A tyrosine on a strand of the target, a DUF6968 domain-containing protein, offers a broad aromatic face to anything that settles beside it. Around it lie a loop of charged residues and a helix, with a proline-containing loop beyond. The starting design, an 89-residue minibinder, reached across this site with two of its helices.

Target sequence: MPGSRFLSGSDAMIILTHRLRLQSPQGERAIEIAIHQPEPDDRCWTCAYSIGWPDRTRKSQAYGLDALQALVMALQKIGSEIYTSDHHRSGSLRAEGDERGYGFPVPQGLKDMVIGSDADLV

Starting binder: MSKKEEEIVEKYEEIFEALSPEGAEVLIKNLMHDFGLSEDDQDEFVNLIFNGEYEKAFKILFEKATPEKIFLLKEVYPDIANELFKEVN

The predicted pose of the binder on its target:
């Protein structure tokens, strides 16, 4: 059964994109982040997203009580994944054209890890 | 279970008992997705939570857990759950 419980993130329309820069041994490359239109999922909502890491594209989704909450949760999950990534910890990851934060909100439990202008988005 | 895991279970028992059914569903879906549970494990997890068998439910998650996922359980999902409490009324 095609399950609404595991709605694929790539089927919905992309509504937002964001780009980061990553320094790697192979040179600088873009990290593309895509966020998809929230969709109903049973009695709640889901919002799919992807992070284009060099070795593989990370695809995932967040759930919320309505479309807006699902979107906010997806943004927070992206922020969490960025700040807990090895690419952040190594200092190799940057916002494009800006040395400030990455531009994503993070959950309250991660606020102590956040630097630069991202602290204003918590 | 370790002491760390017992503390997690106690925290989530409190959380799930405070949530509306709708809020619980959202938290359950986020957990099941992020832990990559199989279809059978998902059905079992849902049933255990709604039957109040939180220790058994979370053992399913702990079997799949990495250090990163344990960190998420401690530091991230409680914040998600707090936003769900307002749905009741």
């Amino acid at each position: 059964m095609p399950g609404s419980r595991f709605l694929s993130g790539s089927d919905a329309m992309i509504i937002l994109t964001h780009r980061l820069r990553l320094q790697s041994p192979q040179g600088e490359r873009a990290i593309e982040i895509a966020i998809h239109q929230p969709e109903p999922d049973d009695r709640c909502w889901t919002c799919a997203y992807s992070i284009g890491w060099p070795d593989r594209t990370r695809k995932s989704q967040a759930y919320g009580l309505d479309a807006l909450q699902a979107l906010v949760m997806a943004l927070q999950k992206i922020g969490s994944e960025i700040y807990t990534s090895d690419h952040h910890r190594s200092g190799s990851l940057r916002a494009e054209g800006d040395e400030r934060g990455y531009g994503f909100p993070v959950p309250q439990g991660l606020k102590d890890m956040v630097i630069g202008s991202d602290a204003d988005l918590v | 279970m370790s002491k760390k895991e017992e503390e997690i279970v106690e925290k989530y028992e409190e959380i799930f008992e405070a949530l509306s059914p709708e809020g619980a569903e959202v938290l359950i879906k986020n957990l099941m997705h992020d832990f990559g549970l199989s279809e059978d494990d998902q059905d079992e997890f849902v049933n255990l939570i709604f039957n109040g068998e939180y220790e058994k439910a979370f053992k399913i998650l702990f079997e799949k857990a990495t250090p990163e996922k344990i960190f998420l359980l401690k530091e991230v999902y409680p914040d998600i759950a707090n936003e769900l409490f307002k749905e009741v009324n």

Nothing here was tested at the bench: all structures and all effects on binding were computed.

The binder's helix 2 covered that tyrosine, the target's Tyr63, with Val26, Lys29, Asn30 and His33. It also made salt bridges, pairing binder Glu25 with target Arg43, Lys29 with Asp41 and Asp42, and Asp34 with Lys77. Helix 5 supplied mostly greasy contacts to the target's Leu65, Met73, Pro107 and Leu110. A script chose the swaps, and each variant was compared with the reference, meaning the best design up to that point.

The Glu75Asp variant was predicted to bind about as well as the reference, and was not kept. The binder's Glu75, in helix 5, only grazed the target's Gly109, and aspartate brushed Gly109 and Leu110 just as lightly. Shortening the side chain preserved its charge and had little contact to disturb.

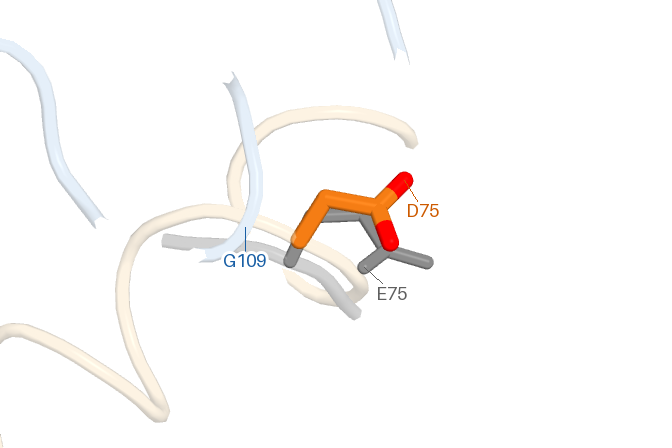
Glu75Asp beside the target's Gly109, with the old side chain in gray, the new one in orange and the target residue in blue. Only one of the repeated predictions is pictured each time, with dashes for its possible hydrogen bonds; the text counts only contacts that most of the models share.

With Val26Ala, the binder held the target with unchanged strength in the model, so valine stayed. In helix 2 it had rested on the target's Tyr63, Gly64 and Leu65. Alanine gave up Leu65 but touched Cys44, while the binder's neighboring Glu25 gained a hydrogen bond to the backbone of target Arg43. Small adjustments around the shorter side chain may have made up for the lost surface.

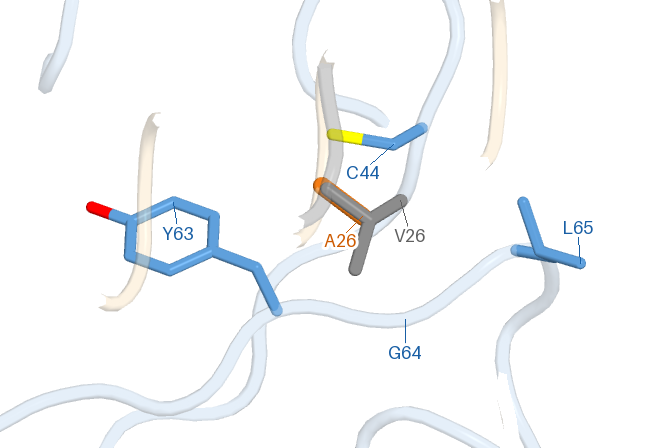
Val26Ala with the target's Cys44, Tyr63, Gly64 and Leu65.

Predicted affinity after Leu84Val came out about the same, leaving the reference in place. The helix 5 leucine had leaned on the target's Leu65. Valine instead lay against the target's Gln69 and hydrogen-bonded to it through the backbone, and the binder's Glu22 took up contact with Leu65. This looked like an even trade of one arrangement for another.

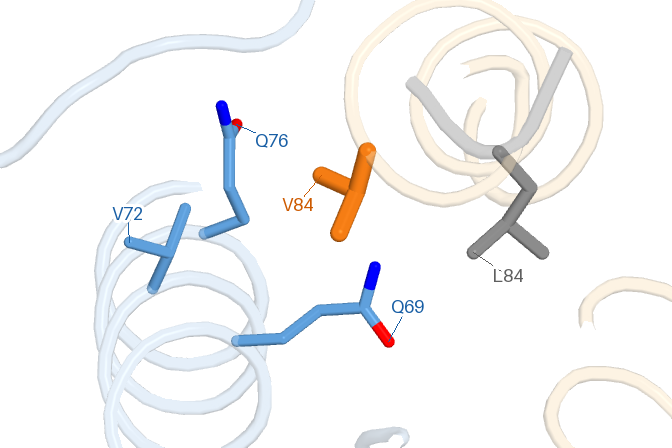
Leu84Val with the target's Gln69, Val72 and Gln76, the old binder laid onto the new pose.

In the calculations, Ile80Met appeared to boost binding, and it became the reference. Isoleucine, in helix 5, had touched the target's Met73. Methionine kept that contact and also reached the target's Lys77 and Pro107, while the backbone of binder Glu83 gained a hydrogen bond to target Gln69. Methionine is longer, unbranched and more flexible, which probably let it fit this uneven surface more closely.

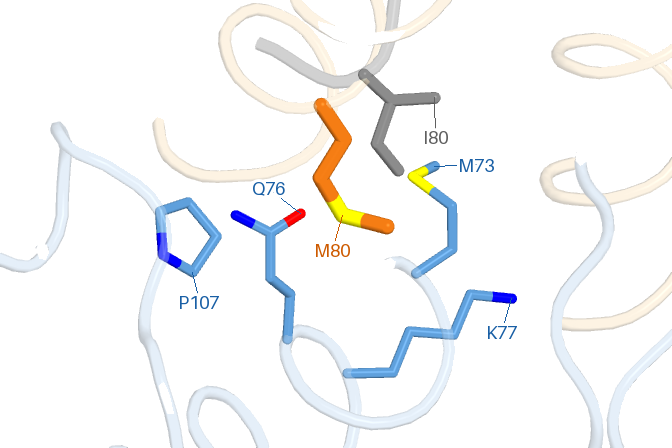
Ile80Met with the target's Met73, Gln76, Lys77 and Pro107.

The Phe85Leu variant was expected to bind about as tightly as the reference, and was set aside. Neither side chain at this helix 5 position made lasting contact with the target. Elsewhere, the binder's Glu87 picked up target Leu65 while hydrogen bonds to target Lys77 and Gln69 dropped out, with no apparent net effect.

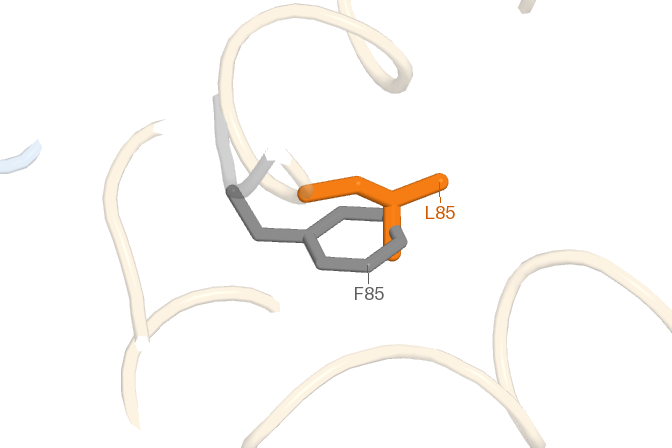
Phe85Leu, with no target residue near enough to draw.

Carrying Leu72Phe, the binder was predicted to grip the target more strongly, and the swap was adopted. Leucine, in helix 5, had scarcely reached the target's Ser80, whereas phenylalanine lay against both Ser80 and Glu81. These are polar residues, but a small serine and the carbon stem of a glutamate can make a shelf for a flat ring. That added coverage seemingly outweighed the loss of binder Asn30's hydrogen bond to target Lys77 and binder Val76's contact with target Leu110.

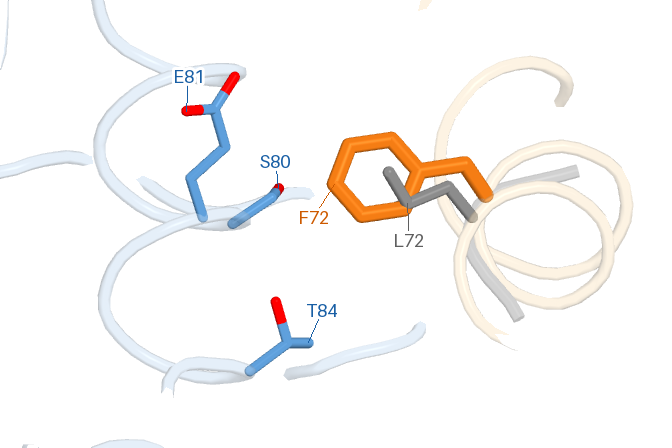
Leu72Phe with the target's Ser80, Glu81 and Thr84.

Computed affinity following Glu68Pro was essentially unchanged, and glutamate remained. It had only skimmed the target's Thr84, and proline made no persistent contact. Proline usually disrupts helices, but this position lies near the start of helix 5, where a backbone unable to donate a hydrogen bond is more easily accommodated.

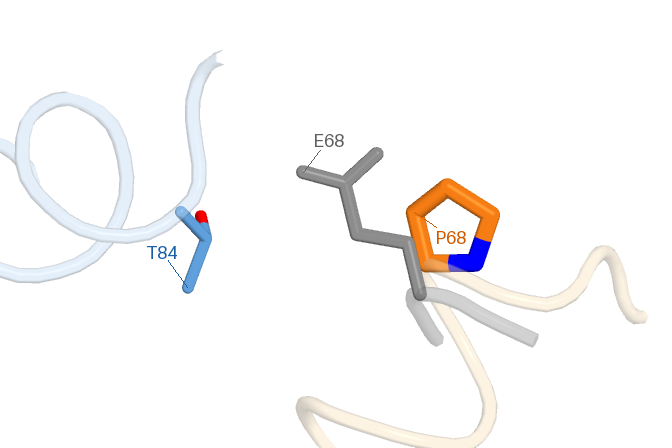
Glu68Pro beside the target's Thr84.

According to the model, Asp79Glu was neutral, so it went no further. Both helix 5 side chains sat against the target's Pro107 and Gln108, but only aspartate hydrogen-bonded to the backbone of Gln108. Meanwhile, the binder's Phe72 gained contact with target Thr84. Either that compensated, or the hydrogen bond was worth little, as is common where water competes for the same groups.

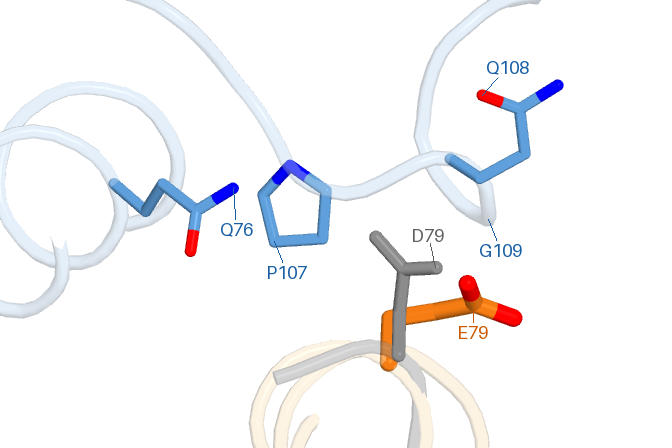
Asp79Glu with the target's Gln76, Pro107, Gln108 and Gly109.

The Glu75Lys variant was predicted to bind more tightly than the reference, and replaced it. The contacts do not explain why: glutamate and lysine both made only glancing contact with the target's Pro107, Gly109 and Leu110. Since aspartate had changed nothing here, the reversal of charge may have been what counted, perhaps through longer-range electrostatics or an effect within this acidic binder.

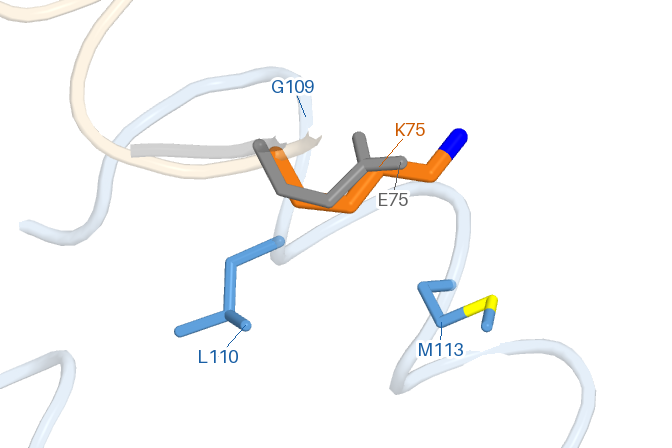
Glu75Lys with the target's Gly109, Leu110 and Met113.

With Asp40Glu, the binder's modelled hold on the target stayed about the same, and the swap was dropped. This position lies in helix 3, where neither acid engaged the target. The binder's Val26 gained a contact with target Cys44, evidently to little effect.

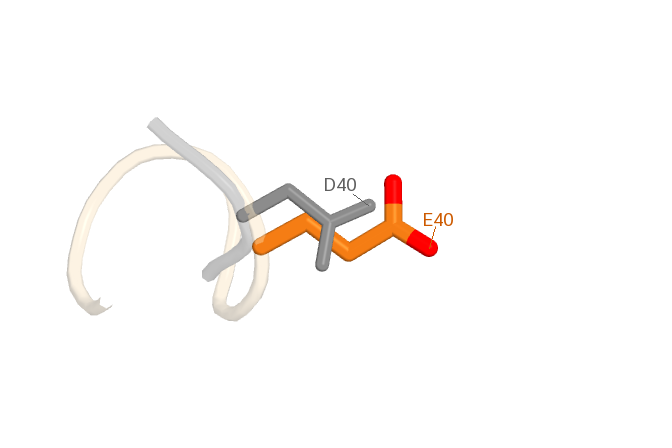
Asp40Glu, with no target residue within drawing range.

Predicted affinity after His33Arg was far lower, and histidine stayed. From helix 2 it had hydrogen-bonded to the target's Ser60 and the backbone of Gln61, while resting on Gln61 and Tyr63. With arginine, the model could not place the binder reliably, so there were no new contacts to interpret. A compact ring that both packs and hydrogen-bonds seems to suit this spot. Arginine may have been too long, or its positive charge unwelcome near the target's Lys77.

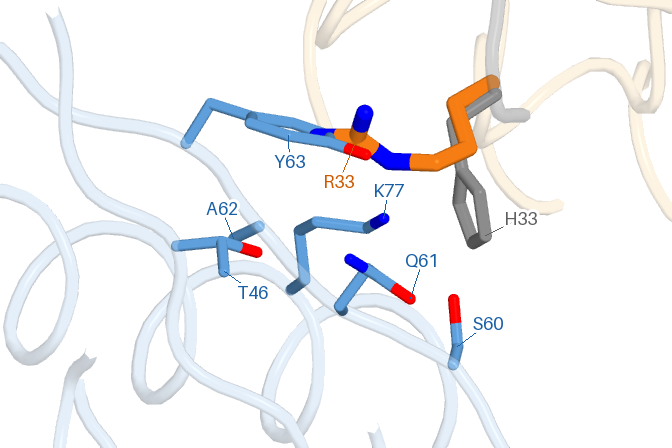
His33Arg, the variant laid onto the earlier design's pose, with the target's Thr46, Ser60, Gln61, Ala62, Tyr63 and Lys77.

In the calculations, Phe72Leu appeared to compromise binding severely, so phenylalanine was retained. The ring had been covering the target's Ser80, Glu81 and Thr84, and the restored leucine kept none of those contacts. The binder also lost Val76's contact with target Ser80 and, over in helix 2, His33's hydrogen bond to the backbone of target Gln61. Together with the earlier swap in the opposite direction, this suggests that the ring helped seat the whole binder.

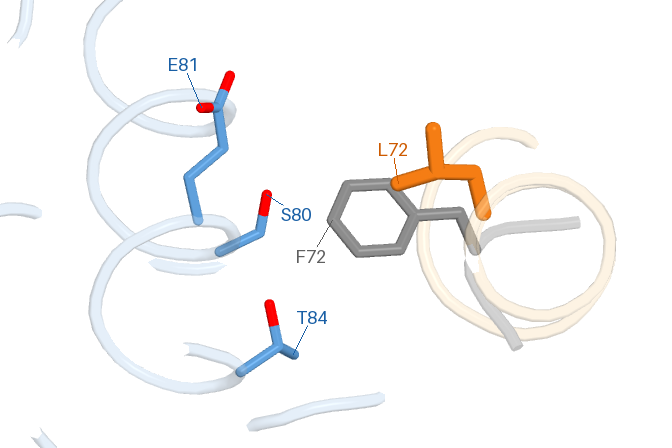
Phe72Leu with the target's Ser80, Glu81 and Thr84.

The Glu25Ser variant was expected to bind about as well as the reference, and was not taken forward. The helix 2 glutamate had formed a salt bridge with the target's Arg43 in the starting design, but in this reference it hardly touched it. Serine made no stable contact. The glutamate had also begun close to the target's like-charged Asp42, so attraction and repulsion may have roughly cancelled.

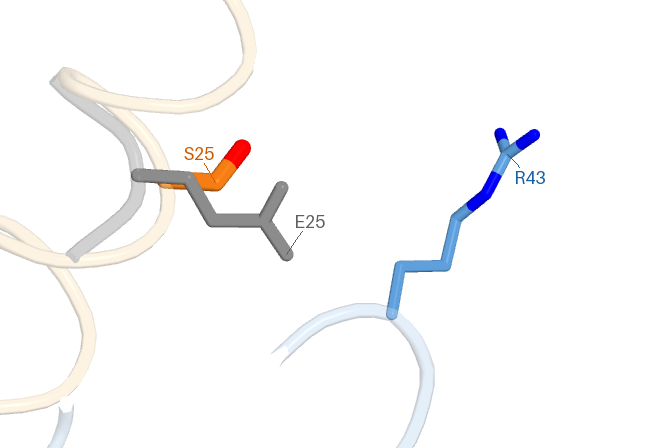
Glu25Ser beside the target's Arg43.

Bearing Asn30Gln, the binder was predicted to bind more strongly, and this became the reference. Asparagine, in helix 2, had rested on the target's Tyr63 and hydrogen-bonded to its backbone. Glutamine kept both interactions, added a hydrogen bond to the backbone of target Gln61, and packed against Ala62 and Lys77. An amide can both donate and accept hydrogen bonds, which suits the exposed backbone of a strand, and the extra carbon probably supplied the necessary reach.

The neighbors adjusted too. The binder's His33 exchanged its hydrogen bonds to target Ser60 and the Gln61 backbone for one to the Gln61 side chain, now packing against Ser60. Binder Lys29 lost its hydrogen bond to the backbone of target Asp41.

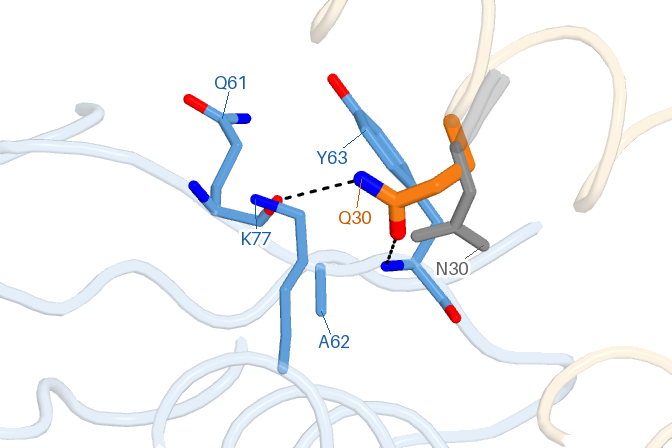
Asn30Gln with the target's Gln61, Ala62, Tyr63 and Lys77.

Computed affinity following Phe85Leu, now tried on this newer reference, was again about the same, and phenylalanine stayed. As before, neither residue was in regular contact with the target, which fits a position contributing little directly to the interface.

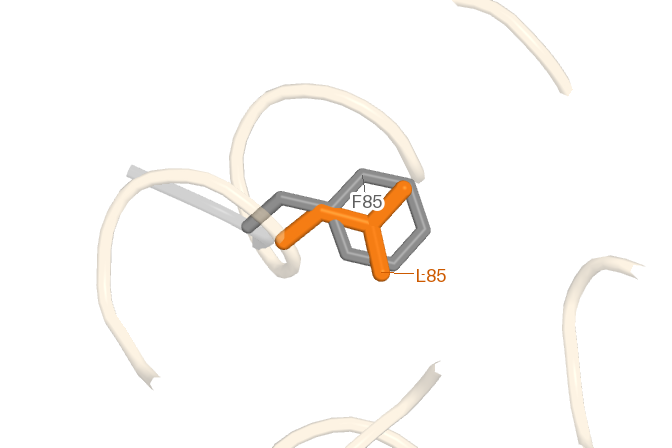
Phe85Leu, with no target residue close enough to show.

According to the model, Leu84Thr weakened binding, and leucine was kept. It had touched the target's Leu65 and Met73, while threonine reached only Leu65. Size alone is an unlikely explanation, because the similarly shaped valine had been tolerated. Threonine's hydroxyl may have been a poor match for these greasy neighbors, although valine was tried on an earlier design, so the comparison is imperfect.

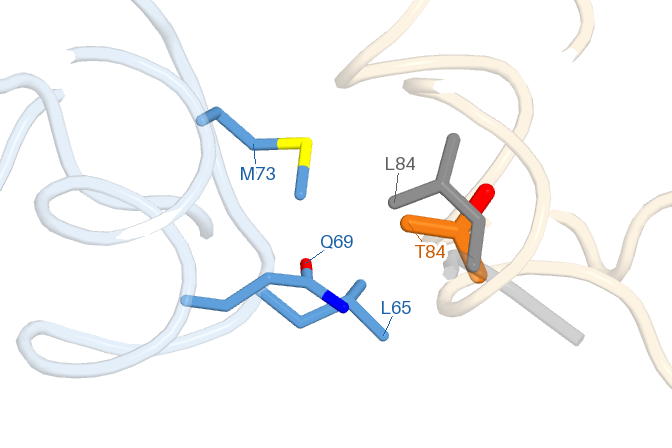
Leu84Thr with the target's Leu65, Gln69 and Met73.

The best design overall carried Asn30Gln + Leu72Phe + Glu75Lys + Ile80Met. It was predicted to bind far better than the starting design, with a confidently modelled interface.

Final binder: MSKKEEEIVEKYEEIFEALSPEGAEVLIKQLMHDFGLSEDDQDEFVNLIFNGEYEKAFKILFEKATPEKIFFLKKVYPDMANELFKEVN

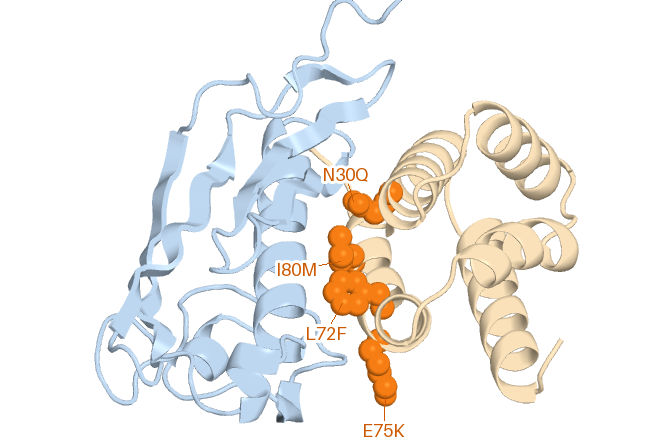
The whole final complex, with the target in pale blue, the binder in pale orange and the side chains that differ from the start as orange spheres.

For this target, the predictions favor a binder that meets the Tyr63 strand with well-fitted polar side chains. On helix 2, that means glutamine at position 30 to reach the backbone of the target's Gln61 and Tyr63, and histidine at 33 to pack and hydrogen-bond alongside it. The binder's Lys29 and Asp34 supplied salt bridges to the target's Asp41, Asp42 and Lys77, though neither was varied. A small hydrophobic residue sufficed at 26.

On helix 5, the predictions favor an aromatic ring at 72 over the target's Ser80 and Glu81, a flexible methionine at 80 against target Met73, and a nonpolar residue at 84 near target Leu65. Lysine was preferred to an acid at 75, for reasons the contacts left open. Binder positions 25, 40, 68, 79 and 85 tolerated the swaps tried. The choices to avoid, by these predictions, are arginine at 33, leucine in place of the ring at 72 and, less severely, threonine at 84.